Client: What surface does this antibody Fv cover on its target, an archaeal gamma-glutamylcyclotransferase AIG2-like domain-containing protein?

The target sequence: MADLVFVYGTLTDDEQVATLLDSYRFISDAVCTGLRRVDGRYPTLVPGESVTGRLLETDEIDRLDRYEGVERGLYHRLPVSLDPPVAATTATTTASVYLAAPNAVGLGSLDRHWPGEGGFADRVDSHLASTTIRPIRENG

The starting heavy and light chains: VH: QVQLVQSGAEVKKPGASVKVSCKASGYTFTDYNIHWVRQAPGQGLEWMGYIEPYDDPAKYNEKFRGKATMTSDTSASTAYMELSSLRSDDTAVYYCARSEYPPLYFDYWGQGTTVTVSS VL: DIVMTQSPSTLSASVGDRVTITCKASQDILYALAWYQQKPGKAPKLLISDADTLQSGVPSRFSGSGSGTEFTLTISSLQPDDFATYFCQQYYLFPLTFGQGTKLEIK

Structure prediction before any mutation:
Amino acid sequence: MADLVFVYGTLTDDEQVATLLDSYRFISDAVCTGLRRVDGRYPTLVPGESVTGRLLETDEIDRLDRYEGVERGLYHRLPVSLDPPVAATTATTTASVYLAAPNAVGLGSLDRHWPGEGGFADRVDSHLASTTIRPIRENG
Amino acid sequence: QVQLVQSGAEVKKPGASVKVSCKASGYTFTDYNIHWVRQAPGQGLEWMGYIEPYDDPAKYNEKFRGKATMTSDTSASTAYMELSSLRSDDTAVYYCARSEYPPLYFDYWGQGTTVTVSS
Amino acid sequence: DIVMTQSPSTLSASVGDRVTITCKASQDILYALAWYQQKPGKAPKLLISDADTLQSGVPSRFSGSGSGTEFTLTISSLQPDDFATYFCQQYYLFPLTFGQGTKLEIK
């Protein structure tokens, strides 16, 4: 089963992804509304107006998880709604996003931008209900 | 005490191949990447590629694809790099070096293996 | 490929001097920069990661700074052991690339 990922940092680079993955394709550019990019030691997203990125499809998500340091807790892989749904290999209504807590990338002053109580992932999940990814159609 | 110990110096003729080994100790081999870096005489450092011990195949700098083949043997905690179709401009010191997943900087290095290619 | 350009290529200095080596990236690499010291016949040694994080066991006279495209390595009071070649390395995008090196020589 292929996974669909919204990427906004180094994984937007074709050569970077080609080095990391044997099987993948970029579906389209995309905009995520409700989040904005901030740059610490590594890029991450916080609540905000929007960020432009790309939709990446792969069946090798474990290789991306290693690259993003998911096992050691640097980035978390979380689902976000797609609107409209993407009809790539299968119809898909969500895309995964890699997010690091701001304090994990040296931006501790931005932690309060993720509202709510509980751990980082719980606070992010609560906000992501109002966050949407929209594919950008290049040919019209 | 983390150590990377490489195989000894090699002298080869053009057209031959050579396989350099890098034996790791003092840490869990499969928790880290092994990279290969070359340094031609009087030159700077050049990244060649890396292997994740559990995740074949290796990932290469495109300029060394087809020249270098990187493998590992997790039961021996050893990484290997084979250079094929050797030419005189392959003469260099070849280092193995360790990194995390990420960041991809090199906290421990092998002592280097000098490969000399001459007629 | 991200090109890393160091300056100067060679630096002559005396014990006790403050020296600064610059590394410029051809594009924004955020903080993804490491500094290495290499002595003749030896492997490189990691000094600094993430532009400014001093590695364990490295003397405090070494420091790093910068972000984005411009980075510096500073040695606040040069010691005899510091005469070596210094390399920067970016790890933002593949292929990983090094600067061409700065040779620090005794004056």
């Amino acid at each position: 089963m292929a996974d669909l990922v919204f990427v906004y940092g180094t994984l937007t680079d074709d050569e970077q992804v080609a080095t990391l993955l044997d099987s993948y394709r970029f579906i389209s550019d995309a905009v995520c509304t409700g989040l904005r990019r901030v740059d610490g030691r590594y890029p991450t997203l916080v609540p905000g107006e929007s960020v432009t990125g790309r939709l990446l499809e792969t069946d090798e998500i474990d290789r991306l998880d290693r690259y993003e340091g998911v096992e050691r807790g640097l980035y978390h892989r979380l689902p976000v709604s797609l609107d409209p749904p993407v009809a790539a290999t299968t119809a898909t209504t969500t895309a995964s996003v890699y997010l690091a807590a701001p304090n994990a990338v040296g931006l501790g002053s931005l932690d309060r931008h993720w509202p709510g109580e509980g751990g980082f992932a719980d606070r992010v999940d609560s906000h992501l209900a109002s966050t949407t990814i929209r594919p950008i159609r290049e040919n019209g | 005490q983390v150590q990377l110990v490489q195989s000894g110096a090699e002298v080869k003729k053009p057209g031959a191949s050579v396989k350099v080994s890098c034996k790791a100790s003092g840490y869990t081999f499969t928790d880290y990447n092994i990279h290969w870096v070359r340094q031609a005489p009087g030159q700077g450092l050049e990244w060649m590629g890396y292997i994740e011990p559990y995740d074949d195949p290796a990932k290469y700098n495109e300029k060394f694809r087809g020249k270098a083949t990187m493998t590992s043997d997790t039961s021996a905690s050893t990484a290997y790099m084979e250079l094929s179709s050797l030419r005189s401009d392959d003469t260099a010191v070849y280092y193995c070096a360790r990194s995390e997943y990420p960041p991809l900087y090199f906290d421990y290095w092998g002592q280097g293996t000098t490969v000399t290619v001459s007629s | 490929d991200i090109v890393m350009t160091q300056s100067p290529s060679t630096l002559s200095a005396s014990v006790g001097d403050r020296v600064t080596i610059t590394c410029k990236a051809s594009q924004d690499i955020l903080y993804a920069l490491a500094w290495y010291q290499q002595k003749p016949g030896k492997a490189p040694k990691l000094l600094i990661s993430d532009a400014d994080t001093l590695q364990s066991g490295v003397p405090s006279r070494f420091s790093g700074s910068g972000s984005g495209t411009e980075f510096t390595l500073t040695i606040s009071s040069l010691q005899p052991d510091d005469f070596a070649t210094y390399f920067c390395q970016q790890y933002y995008l593949f292929p990983l690339t090094f600067g061409q090196g700065t040779k620090l020589e005794i004056k």

Consultant: It covers two helical stretches and nearby loops and strands. The heavy chain faces the target's Thr19, Leu20 and an arginine-rich region from Arg63 to Leu74. The light chain meets target Thr10 to Leu20 and Asp39 to Pro43. Numbering is sequential along each chain. All structures and binding outcomes here are computed, with none measured. Each mutant is built on and compared with the template, the best design so far.

Client: Which way does heavy Asn33Trp/Tyr101Thr shift affinity?

Consultant: Upward, by prediction, so this becomes the template. Heavy Asn33 has no stable contact, whereas tryptophan rests against target Leu20. Heavy Thr101 trades tyrosine's packing against target Arg66 for a hydrogen bond to its backbone, and heavy Tyr50 gains one to the backbone of target Thr19. Both hydrophobic burial and hydrogen bonding may help.

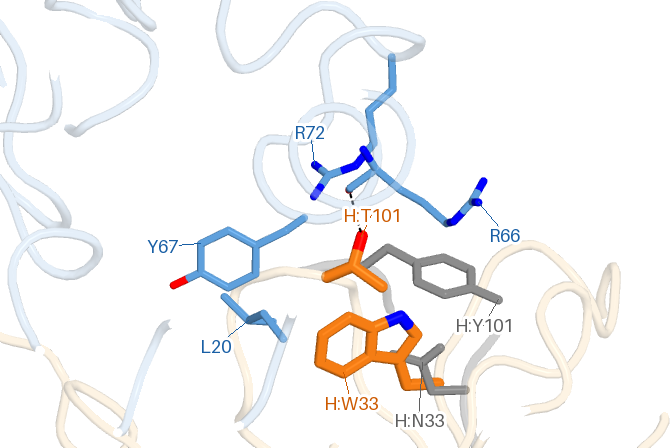
Heavy Asn33Trp/Tyr101Thr near target Leu20, Arg66, Tyr67 and Arg72, with old side chains gray, new ones orange and target residues blue. Dashes in these pictures mark polar contacts in a single prediction; some don't hold up in repeat predictions, and the text doesn't count them.

Client: Is heavy Glu100Tyr with light Leu30His worse than the template?

Consultant: Yes, it is predicted to bind far worse. In the template, heavy Glu100 forms a salt bridge with target Arg72, and light Leu30 lies against target Asp39 and Pro43. The mutant cannot be placed reliably, so its contacts offer no explanation.

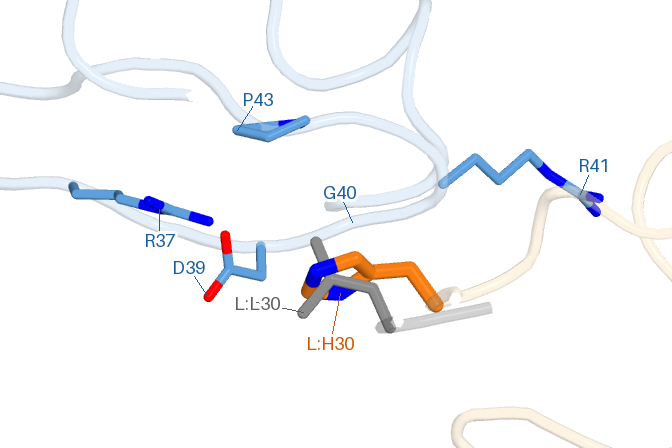
Light Leu30His beside target Asp39, Arg41 and Pro43.

Client: How does heavy Pro102Tyr with light Leu30Lys change binding?

Consultant: It sharply erodes predicted binding, leaving no trustworthy arrangement. Heavy Pro102 normally sits against target Tyr42 and Tyr67. Tyrosine might crowd that spot, or lysine might suit light Leu30's packing site poorly.

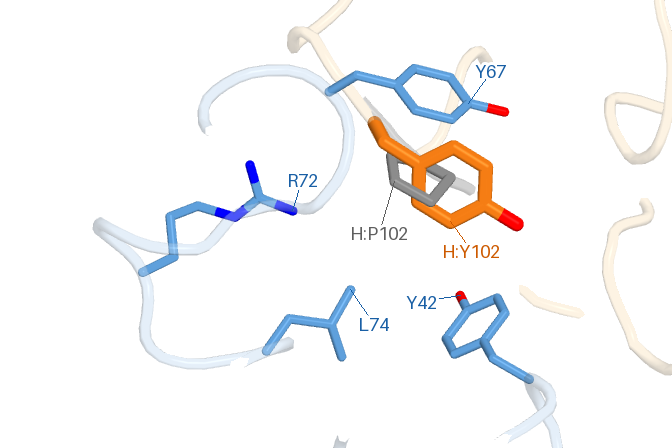
Heavy Pro102Tyr among target Tyr42, Tyr67, Arg72 and Leu74.

Client: Does heavy Asp55Leu with light Leu93His reduce affinity?

Consultant: Yes, computed affinity falls steeply, and the binding geometry is uncertain. Leucine cannot keep heavy Asp55's salt bridge to target Arg63, while histidine puts a polar ring where light Leu93 meets target Thr10, Asp13 and Gln16. Either could be responsible.

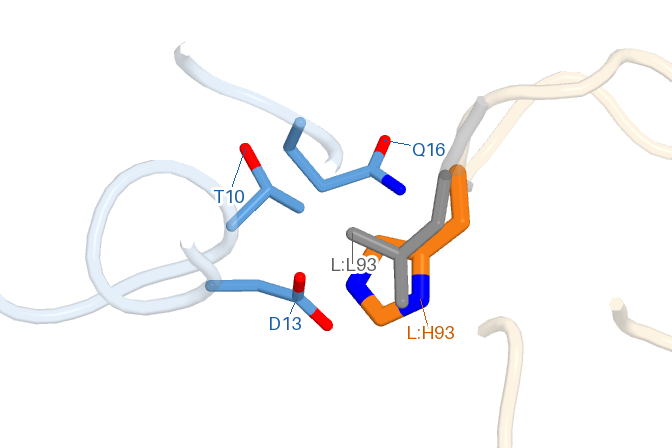
Light Leu93His next to target Thr10, Asp13 and Gln16.

Client: In which direction does heavy Pro57Ser/Glu100Tyr move affinity?

Consultant: Strongly upward in the predictions, making this the template. Heavy Pro57 only grazes target Asp22 and Arg63, whereas serine hydrogen-bonds to that arginine. Heavy Tyr100 lies against target Arg72 in place of the salt bridge. Elsewhere, heavy Trp33 reaches target Tyr67, heavy Tyr50 bonds to target Arg63, and heavy Tyr54 meets target Arg66. Removing proline may let the loop settle, though neither replacement is isolated. The result also suggests that light Leu30His caused the earlier loss alongside heavy Glu100Tyr.

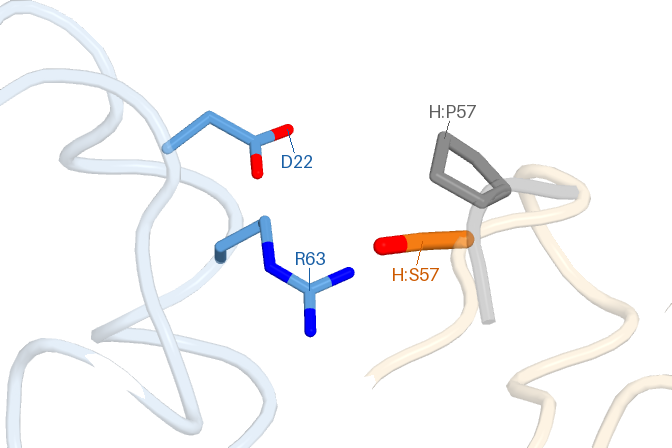
Heavy Pro57Ser with target Asp22 and Arg63.

Client: Does heavy Pro103Ile with light Asp50Lys bind worse than the template?

Consultant: Yes, far worse by prediction, with no dependable placement. Light Asp50 pairs with target Arg41, so lysine would plausibly turn attraction into repulsion. Heavy Pro103 only brushes target Tyr42, but may shape its loop.

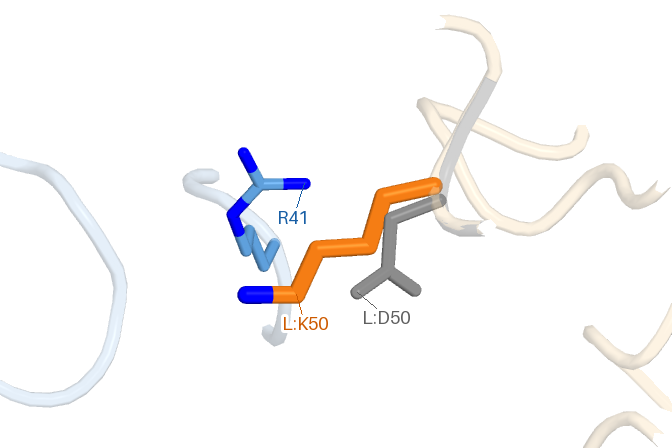
Light Asp50Lys near target Arg41, overlaid on the template's pose.

Client: What does light Asp50Met/Leu93Val do to binding?

Consultant: It greatly weakens modelled binding, and no clear complex emerges. Methionine cannot form the salt bridge with target Arg41, and the shorter valine may fall short of target Thr10, Asp13 and Gln16.

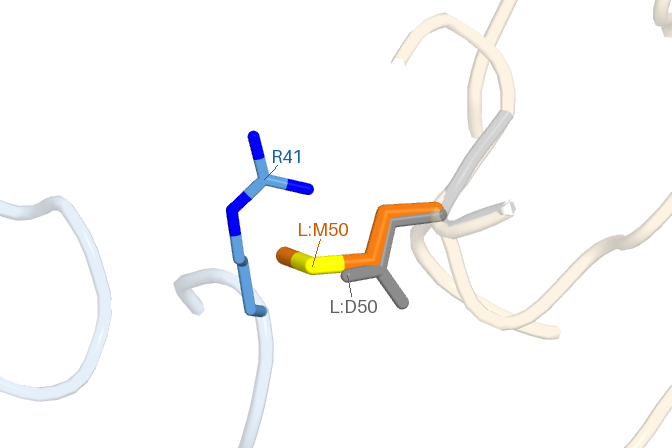
Light Asp50Met beside target Arg41, superimposed on the template's pose.

Client: Does light Thr53Trp/Leu93Lys lower affinity?

Consultant: Yes, expected affinity drops heavily, and the mutant's position is unresolved. Light Thr53 scarcely reaches target Arg41, and tryptophan adds considerable bulk there. Lysine brings charge into light Leu93's packing site. Each mutant replacing that leucine fares badly, although always with a second replacement.

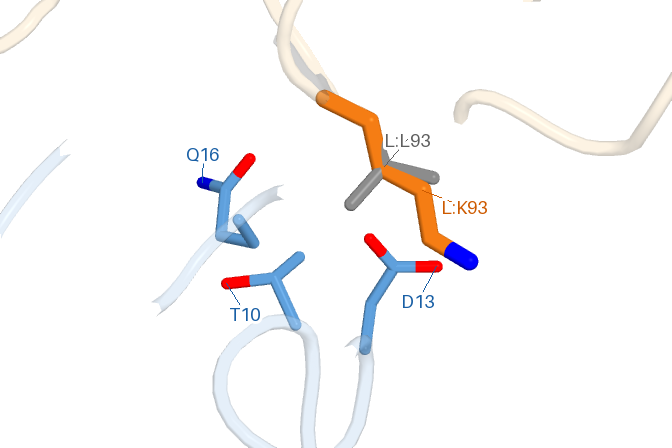
Light Leu93Lys near target Thr10, Asp13 and Gln16, laid onto the template's pose.

Client: Which way does affinity go with heavy Ser57Asp/Pro102Lys?

Consultant: It is predicted to rise, and this becomes the template. Heavy Asp57 turns serine's hydrogen bond with target Arg63 into a salt bridge, despite the like charge of target Asp22 nearby. Heavy Lys102 keeps proline's contact with target Tyr67 and its backbone hydrogen bond to target Arg72. It adds packing against target Tyr42 and Leu74 and a salt bridge to target Glu68. Lysine's hydrocarbon stem and charged tip seem well matched to this patch, though both replacements may contribute.

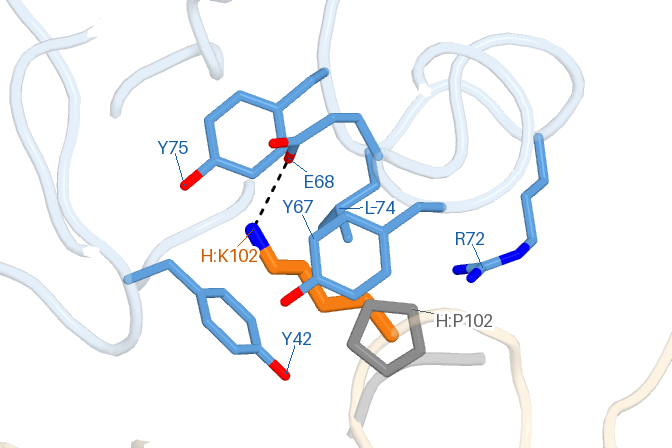
Heavy Pro102Lys among target Tyr42, Tyr67, Glu68, Arg72 and Leu74.

Client: Is heavy Lys59Arg with light Leu30Val a poorer binder?

Consultant: Yes, the prediction is poorer. At heavy 59, arginine keeps the salt bridge to target Asp22 and bonds to the backbone of target Leu20, but loses lysine's packing against target Leu20 and Leu21. Light Val30 merely skims target Asp39 and Gly40, where leucine fits against Asp39 and Pro43. Both conservative replacements thin the packing, which may explain the decline.

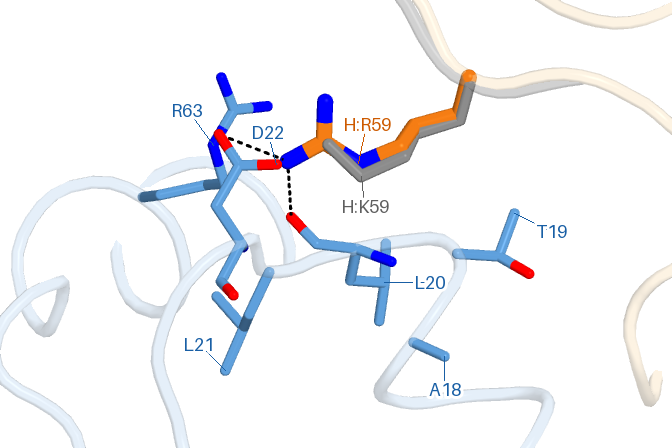
Heavy Lys59Arg near target Thr19, Leu20, Leu21, Asp22 and Arg63.

Client: How does heavy Tyr54Asp/Pro103Leu affect binding?

Consultant: It leaves predicted binding about level, so the template stays. Heavy Asp54 gives up tyrosine's contact with target Arg66, and heavy Thr101 also lets go of that arginine. Heavy Leu103 nestles against target Tyr42 and Leu74, where proline makes little contact. Gains and losses may cancel.

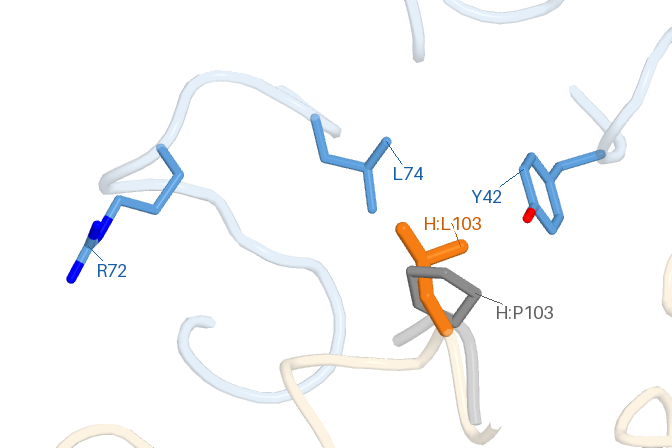
Heavy Pro103Leu with target Tyr42, Arg72 and Leu74.

Client: Does heavy Lys59Pro/Lys102Leu reduce affinity?

Consultant: Yes, computed affinity decreases greatly. Heavy Pro59 retains only target Thr19, losing the bridge to target Asp22. Heavy Leu102 preserves lysine's packing but cannot pair with target Glu68. Heavy Trp33 also parts from target Leu20 and Tyr67, so the damage may extend beyond the lost charges.

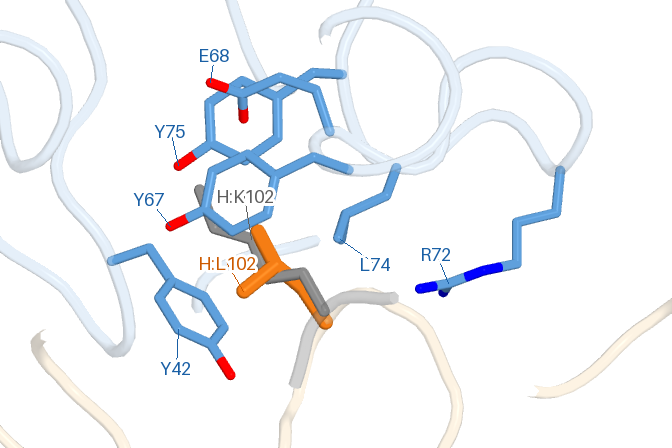
Heavy Lys102Leu among target Tyr42, Tyr67, Glu68 and Leu74.

Client: Where does heavy Tyr54Asp/Tyr100Phe take affinity?

Consultant: In neither direction appreciably, by prediction, and the template stands. Heavy Asp54 again loses touch with target Arg66, and heavy Phe100 meets target Arg72 more lightly than tyrosine does. Neither the ring at heavy 54 nor the hydroxyl at heavy 100 appears essential.

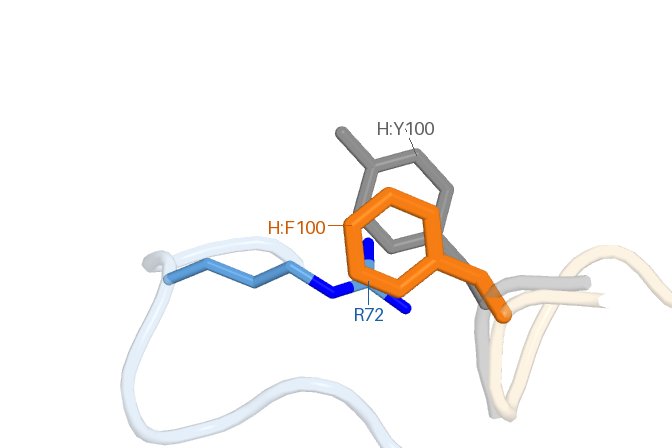
Heavy Tyr100Phe beside target Arg72.

Client: Is heavy Tyr50Glu/Glu52Tyr worse at binding than the template?

Consultant: Yes, it is modelled as far worse. Heavy Glu50 loses tyrosine's hydrogen bonds to target Arg63 and the Thr19 backbone. Heavy Tyr52 leans on target Arg66 but forfeits glutamate's salt bridges to Arg63 and Arg66. Heavy Trp33 and Tyr54 lose their packing too. Net charge is unchanged, which suggests that the placement of acid and ring matters.

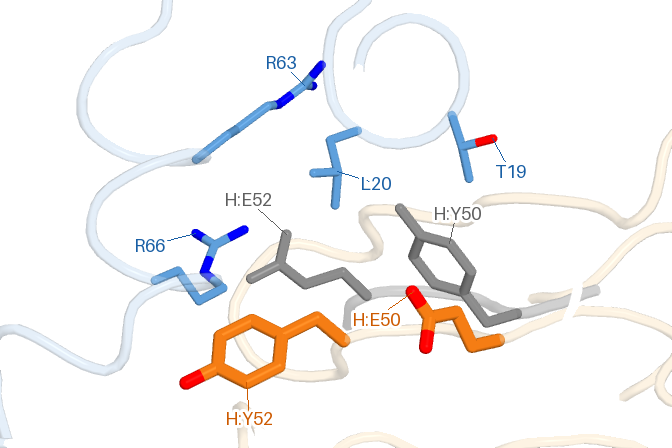
Heavy Tyr50Glu/Glu52Tyr near target Thr19, Leu20, Arg63 and Arg66.

Client: How does heavy Lys102Pro/Leu104Pro alter binding?

Consultant: It erodes predicted binding. Heavy Pro102 still touches target Tyr67 and Glu68, but lacks the salt bridge and the packing against target Tyr42 and Leu74. Heavy Pro104 loses leucine's faint contact with target Tyr67. Neighbouring heavy Tyr100 and Thr101 shed packing as well, perhaps because the prolines constrain the loop.

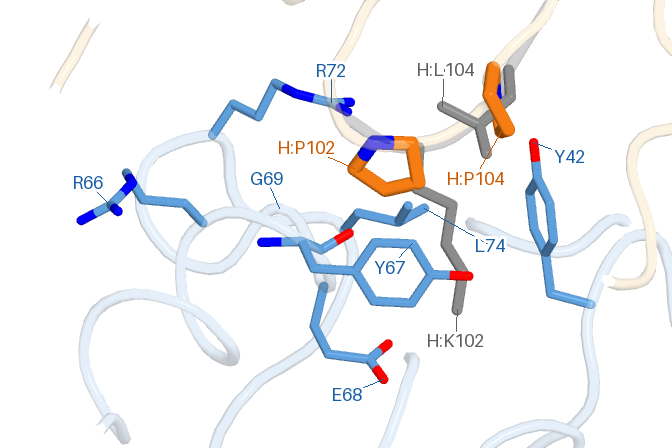
Heavy Lys102Pro/Leu104Pro with target Tyr42, Tyr67, Glu68, Arg72 and Leu74.

Client: Which design ranks highest overall?

Consultant: The one carrying heavy Asn33Trp/Pro57Asp/Glu100Tyr/Tyr101Thr/Pro102Lys with the light chain unchanged. It is predicted to bind far better than the start, with a confidently modelled interface.

Its sequence: VH: QVQLVQSGAEVKKPGASVKVSCKASGYTFTDYWIHWVRQAPGQGLEWMGYIEPYDDDAKYNEKFRGKATMTSDTSASTAYMELSSLRSDDTAVYYCARSYTKPLYFDYWGQGTTVTVSS VL: DIVMTQSPSTLSASVGDRVTITCKASQDILYALAWYQQKPGKAPKLLISDADTLQSGVPSRFSGSGSGTEFTLTISSLQPDDFATYFCQQYYLFPLTFGQGTKLEIK

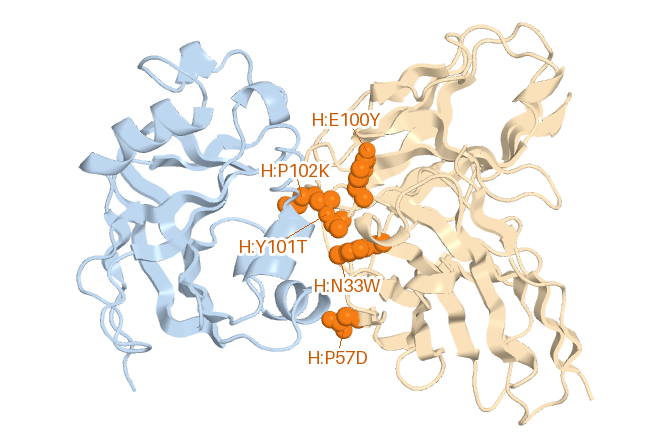
The whole final complex, with the target pale blue, the binder pale orange and side chains differing from the start as orange spheres.

Client: What does this target want from a binder?

Consultant: The predictions favor complementary charges supported by packing. That means acids at heavy 52, 55 and 57 around target Arg63 and Arg66, and lysines at heavy 59 and 102 that lie along nonpolar surface to reach target Asp22 and Glu68. They also favor heavy Trp33 against target Leu20 and Tyr67, with heavy Tyr50 and Thr101 hydrogen-bonding to the target backbone. Heavy 100 accepts tyrosine or phenylalanine, and heavy 54 and 103 seem tolerant.

On the light chain, they favor keeping Leu30 and Leu93 for packing and Asp50 by target Arg41. Light Tyr31, Tyr92 and Phe94 add aromatic contacts, though no mutant probes them.

They disfavor shortening those light-chain leucines or making them polar, removing acids that face target Arg41, Arg63 or Arg66, and placing proline at heavy 59 or 102. Since the replacements come in pairs, each single-position preference remains an inference.